# Mutating a nanobody against a bacterial thioredoxin family protein

Our target was a bacterial thioredoxin family protein: MTEKAIFYHAGCSVCLDAEQVVADAIDPARYDVERVHLGETPGRVPEAENAGVRSVPALVLGGQAYHINFGAPIDALRA

Our starting nanobody, numbered sequentially along the chain, was: EVQLVESGGGVVQPGGSLRLSCAASGSISNINFSAWYRQAPGKQRELVALINNKGSIVSADSVKGRFTISRVNAKDTVYLQMNSLRPEDTALYYCYMFTIRRGRASDYWGQGTLVTVSS

Every structure here was modelled, and every binding outcome was predicted from those models rather than measured.

## p.Leu50Val + p.Phe98Glu

With p.Leu50Val + p.Phe98Glu, predicted binding weakened sharply. The binder's Leu50, in CDR2, had rested against the target's helical Val21 and Val22, while Phe98, in CDR3, had met its strand residues Leu59 and Tyr66. The mutant could not be placed reliably. Shortening one hydrophobic side chain and charging another could each have hurt, and we could not separate them.

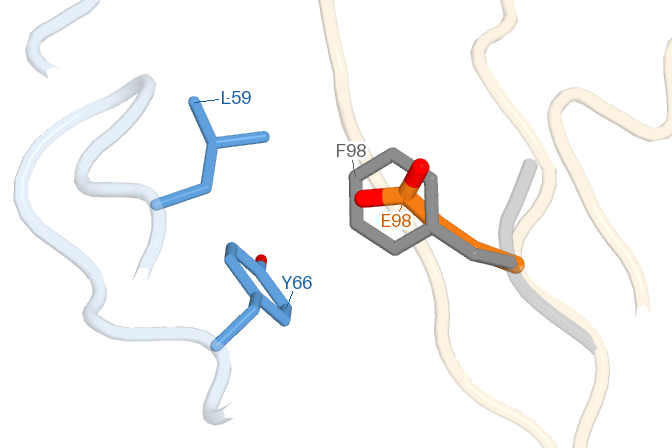
Here p.Phe98Glu is overlaid on the earlier pose near target Leu59 and Tyr66, with the old side chain gray, the new one orange and target residues blue. In every panel, a dashed line is a polar contact in that particular model; a bond that most other predictions lack is treated as absent in the text.

## p.Asn52Lys

The p.Asn52Lys mutant gave a large loss of predicted affinity. In CDR2, Asn52 had hydrogen-bonded to the backbone of target Val21 and nestled against Val21 and Ala25. Lysine left the binding position uncertain, perhaps because a long, charged chain could not replace a compact amide so close to the helix.

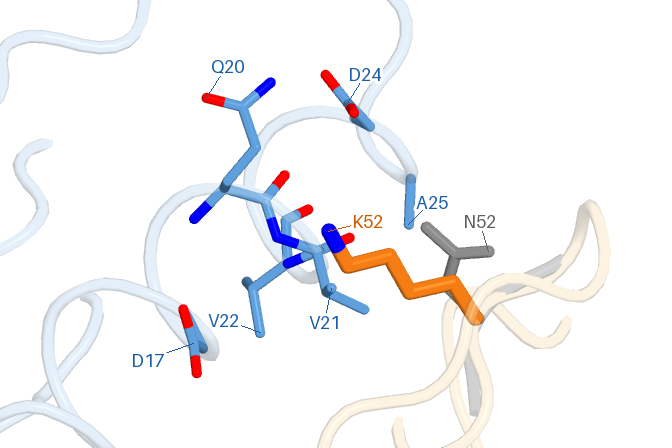
The p.Asn52Lys mutation is overlaid on the earlier pose near target Val21, Val22, Asp24 and Ala25.

## p.Phe98Tyr

Benchmarked against the running best, still our starting design, p.Phe98Tyr ranked far lower for predicted binding. We had added only a hydroxyl to the ring facing target Leu59 and Tyr66, yet no dependable arrangement emerged. That patch may have lacked room or a hydrogen-bonding partner for it.

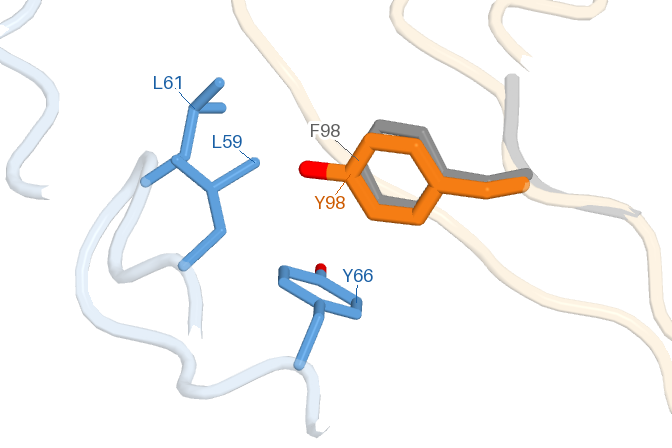
The p.Phe98Tyr mutation is overlaid on the earlier pose beside target Leu59, Leu61 and Tyr66.

## p.Phe98Ala

In the p.Phe98Ala mutant, modelled recognition of the target was much poorer. A methyl replaced the ring that had reached target Leu59 and Tyr66, and the complex became uncertain. Taken with tyrosine and glutamate, this suggested that the site needed both bulk and a nonpolar surface.

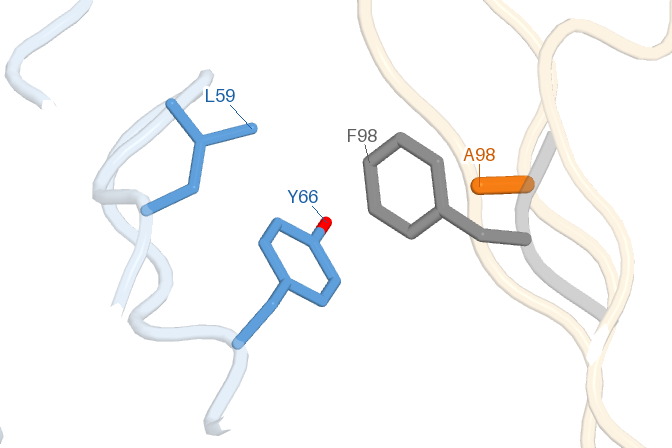
The p.Phe98Ala mutation is shown with target Leu59 and Tyr66.

## p.Ser56Ile

With p.Ser56Ile, expected binding fell steeply. The binder's Ser56, in CDR2, had touched target Val21, so you might have thought isoleucine a good partner. But the mutant found no convincing fit, possibly because the branched side chain needed more space than serine.

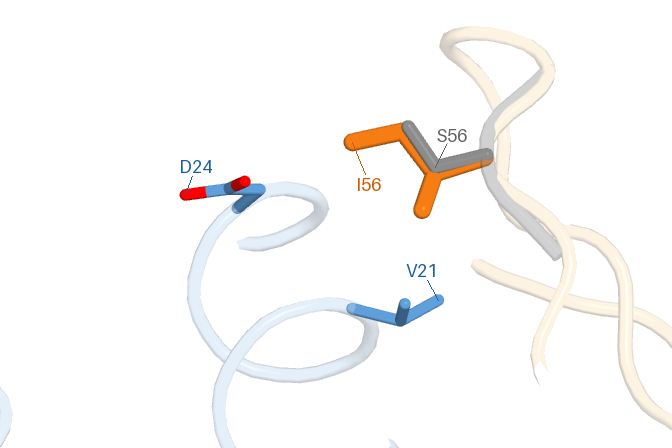
The p.Ser56Ile mutation is overlaid on the earlier pose near target Val21 and Asp24.

## p.Ala105Ile

For p.Ala105Ile, the prediction was a large affinity loss. Ala105, in CDR3, had lain against target Tyr66 and hydrogen-bonded to it through the binder's backbone. With isoleucine we had no trustworthy complex. Backbone bonds require a close approach, which extra bulk may have prevented.

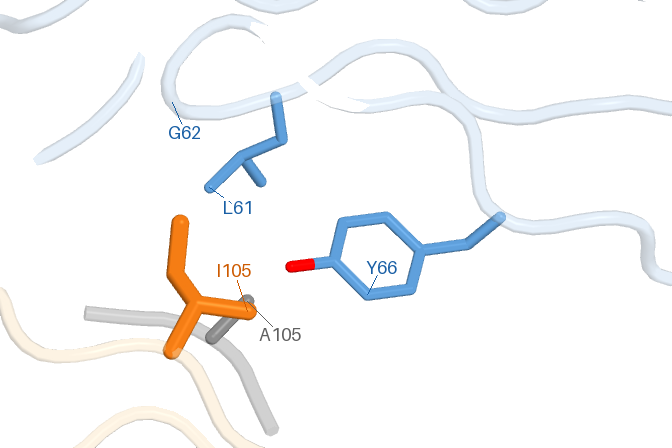
The p.Ala105Ile mutation is shown with target Leu61, Gly62 and Tyr66.

## p.Ala105Leu

Set against the running best, p.Ala105Leu ranked far lower for computed binding. Leucine branches farther from the backbone than isoleucine, but it too left the approach to target Tyr66 unresolved. That pointed to size, more than branching position, as the likely problem.

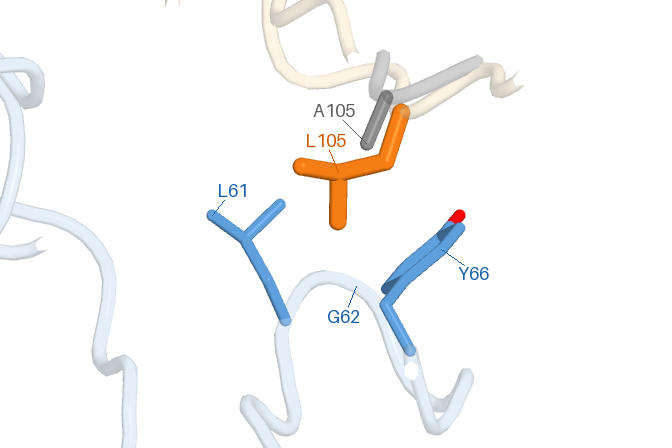
The p.Ala105Leu mutation is overlaid on the earlier pose near target Leu61, Gly62 and Tyr66.

## p.Asn32Phe

In the p.Asn32Phe mutant, predicted recognition was far poorer. Asn32, in CDR1, had hydrogen-bonded to the backbone of target Ala25, at the end of the helix. A phenyl ring cannot make that bond, which may be why the mutant had no well-defined placement.

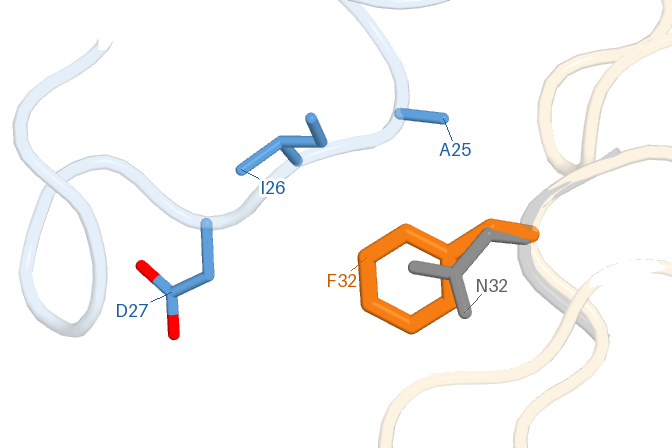
The p.Asn32Phe mutation is shown with target Ala25, Ile26 and Asp27.

## p.Lys54Ala

With p.Lys54Ala, modelled binding weakened greatly. Lys54, in CDR2, had hydrogen-bonded to the backbone of target Asp24. Alanine removed the amino group, and the complex could no longer be modelled with confidence, though we could not tell whether that bond explained so large a drop.

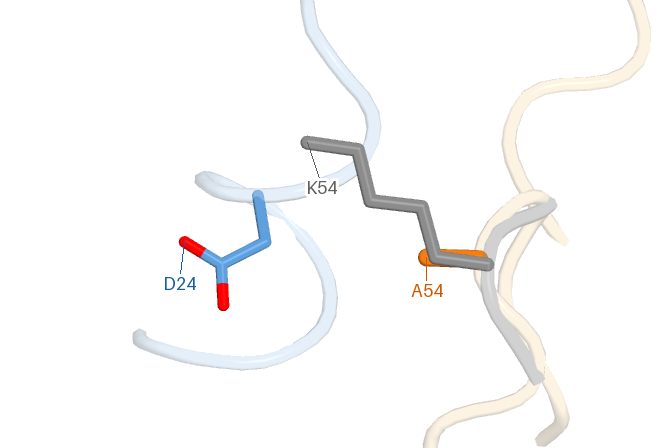
The p.Lys54Ala mutation is overlaid on the earlier pose beside target Asp24.

## p.Asn53Phe

The p.Asn53Phe mutant gave a gain in predicted affinity and became the running best. In CDR2, Asn53 had touched target Ala25 and hydrogen-bonded to its backbone. Phenylalanine kept only the packing, perhaps covering that small nonpolar residue better.

Elsewhere, the binder's Asn52 lost contact with target Ala25, its Ile100 left target Leu61, and its Lys54 gave up the bond to target Asp24, so that bond was apparently dispensable here. The contacts alone did not explain the gain.

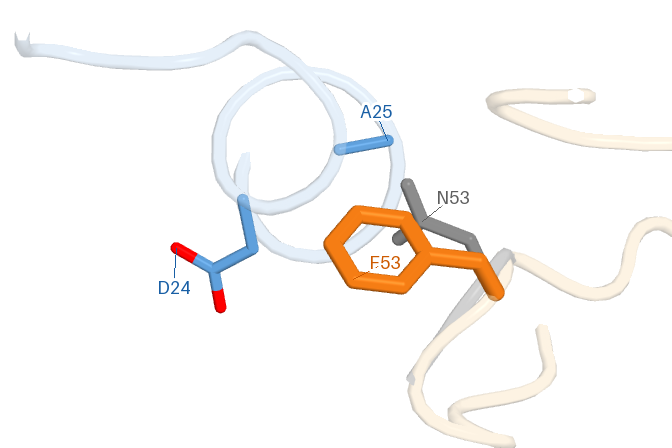
The p.Asn53Phe mutation is shown with target Asp24 and Ala25.

## p.Phe53Asn + p.Val58Tyr

Compared with the new running best, p.Phe53Asn + p.Val58Tyr ranked far lower for predicted binding. The binder's Phe53 had met target Ala25, and Val58, also in CDR2, had met target Asp17. Now no reliable complex formed in the model. Notice that restoring Asn53 made this simply the starting design plus Tyr58. Since the start had a defined interface, suspicion fell on tyrosine crowding the helix.

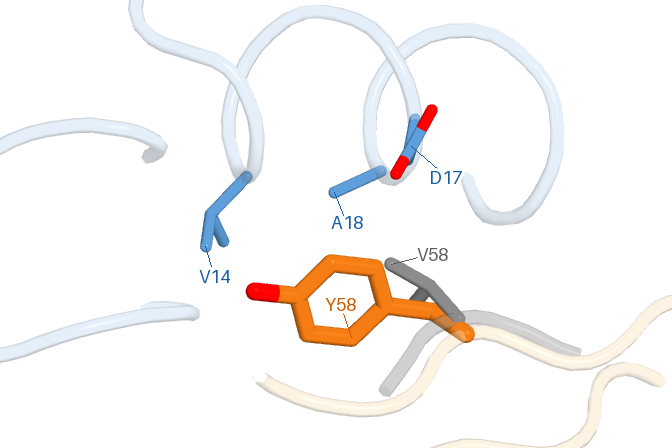
The p.Val58Tyr mutation is overlaid on the earlier pose near target Val14, Asp17 and Ala18.

## p.Ile57Ala + p.Val58His

In the p.Ile57Ala + p.Val58His mutant, computed recognition was much poorer. In CDR2, Ile57 had only grazed target Val21, while Val58 had leaned on target Asp17. The mutant's position was uncertain. A second ring at 58 fitted the crowding idea, but losing Ile57 might also have unsettled the loop.

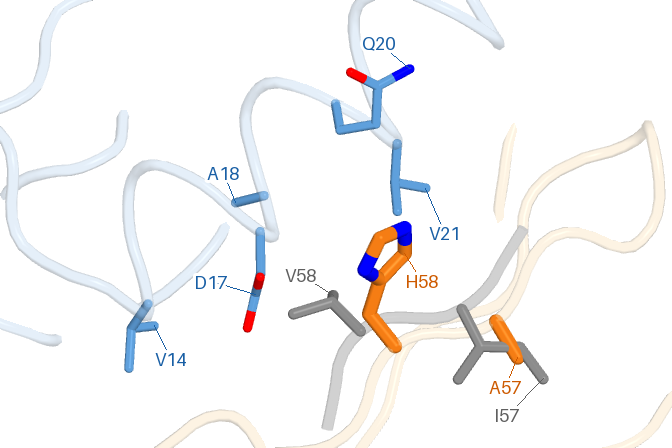
The p.Ile57Ala and p.Val58His mutations are shown with target Val14, Asp17, Ala18, Gln20 and Val21.

## p.Arg101Leu + p.Asp107Glu

With p.Arg101Leu + p.Asp107Glu, predicted binding improved, and we carried both CDR3 mutations forward alongside Phe53. Neither arginine nor leucine at 101 held a lasting target contact. Glu107 lay against target Tyr66 as aspartate had, and the binder's Lys54 regained its bond to the backbone of target Asp24. Glutamate's longer reach or a change in loop charge may have helped, but neither mutation could be credited alone.

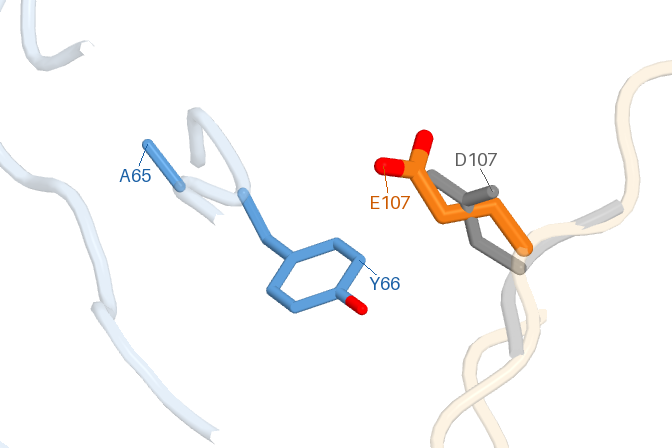
The p.Asp107Glu mutation is shown with target Ala65 and Tyr66.

## p.Phe33Trp

For p.Phe33Trp, the prediction was an affinity gain, making this mutant the running best. Phe33, in CDR1, had bridged target Val22 in the helix and Ile68 in a loop. Tryptophan kept both and also reached Ala25, although the binder's Leu50 lost touch with target Val22. The broader ring probably filled this hydrophobic space more completely.

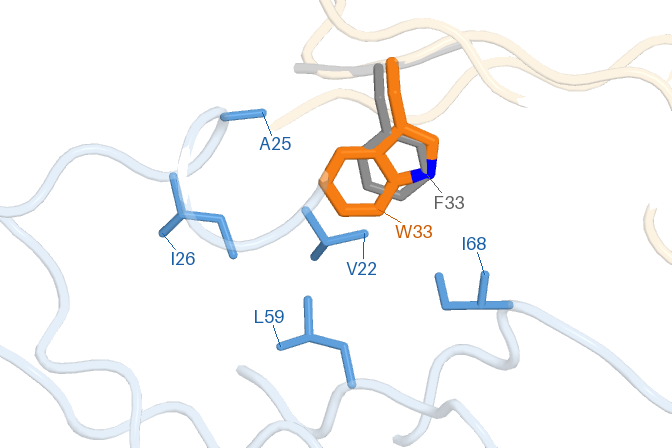
The p.Phe33Trp mutation is shown with target Val22, Ala25, Ile26, Leu59 and Ile68.

## p.Arg102Gly

Benchmarked against the running best, p.Arg102Gly ranked about equally for predicted binding, and we kept arginine. This CDR3 position merely brushed target Arg30 with either residue, so its side chain seemed to contribute little.

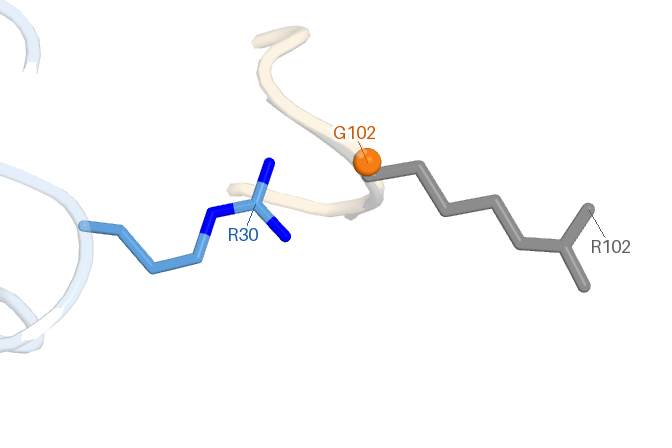
The p.Arg102Gly mutation is shown with target Arg30.

## p.Trp33Tyr

In the p.Trp33Tyr mutant, modelled recognition was far poorer, so Trp33 stayed. Tyrosine held on to target Val22 but lost Ala25 and Ile68. Smaller size was unlikely to be the whole story, because phenylalanine had reached Ile68. The hydroxyl probably suited these nonpolar surroundings badly.

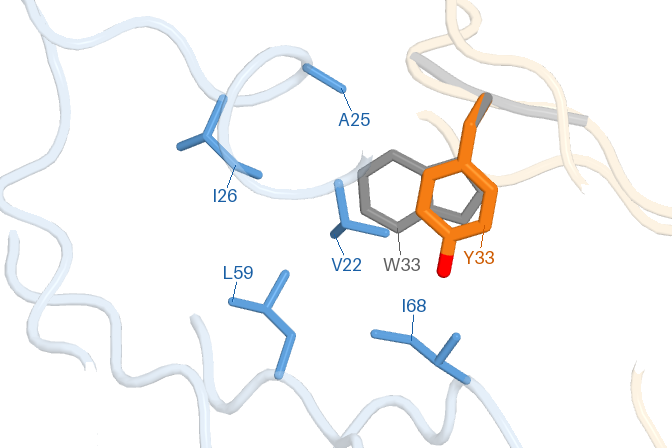
The p.Trp33Tyr mutation is shown with target Val22, Ala25, Ile26, Leu59 and Ile68.

## What the predictions favored

Our best design overall carried p.Phe33Trp + p.Asn53Phe + p.Arg101Leu + p.Asp107Glu. It ranked far above the start for predicted binding, and its modelled interface was moderately confident.

Its sequence was: EVQLVESGGGVVQPGGSLRLSCAASGSISNINWSAWYRQAPGKQRELVALINFKGSIVSADSVKGRFTISRVNAKDTVYLQMNSLRPEDTALYYCYMFTILRGRASEYWGQGTLVTVSS

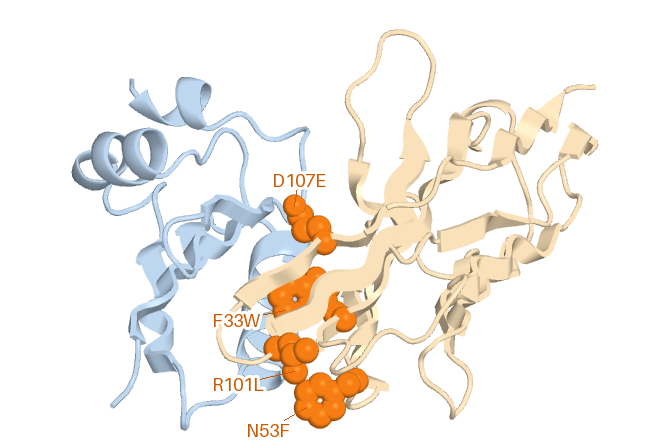
The final complex shows the target in pale blue, the binder in pale orange and side chains that differ from the start as orange spheres.

So what did this target want? Around its Val21, Val22 and Ala25, the predictions favored large aromatics at particular binder positions: Trp33, which also reached target Ile68, and Phe53. Beside them, they favored keeping polar Asn32, Asn52 and Lys54 for hydrogen bonds to the target backbone, and compact side chains at 56 and probably 58.

Around target Tyr66, they favored the binder's Phe98 and a small Ala105, with Glu107 supported only in combination with Leu101. Binder position 102 tolerated losing its side chain.

Other contacts went untested. The binder's Ile100 met target Tyr31, and its framework Tyr37, Arg45 and Trp109 surrounded target Phe70. Binder Tyr37, Leu47 and Asp61 hydrogen-bonded to target Ile68, Asn69 and Ser13, respectively, while binder Lys64 formed a salt bridge with target Asp17.

The predictions argued against tyrosine at binder positions 33 and 98, against shrinking Phe98 or Lys54, and against adding bulk at 32, 52, 56, 58 or 105. Larger hydrophobic side chains were favored only where the target appeared to have room for them.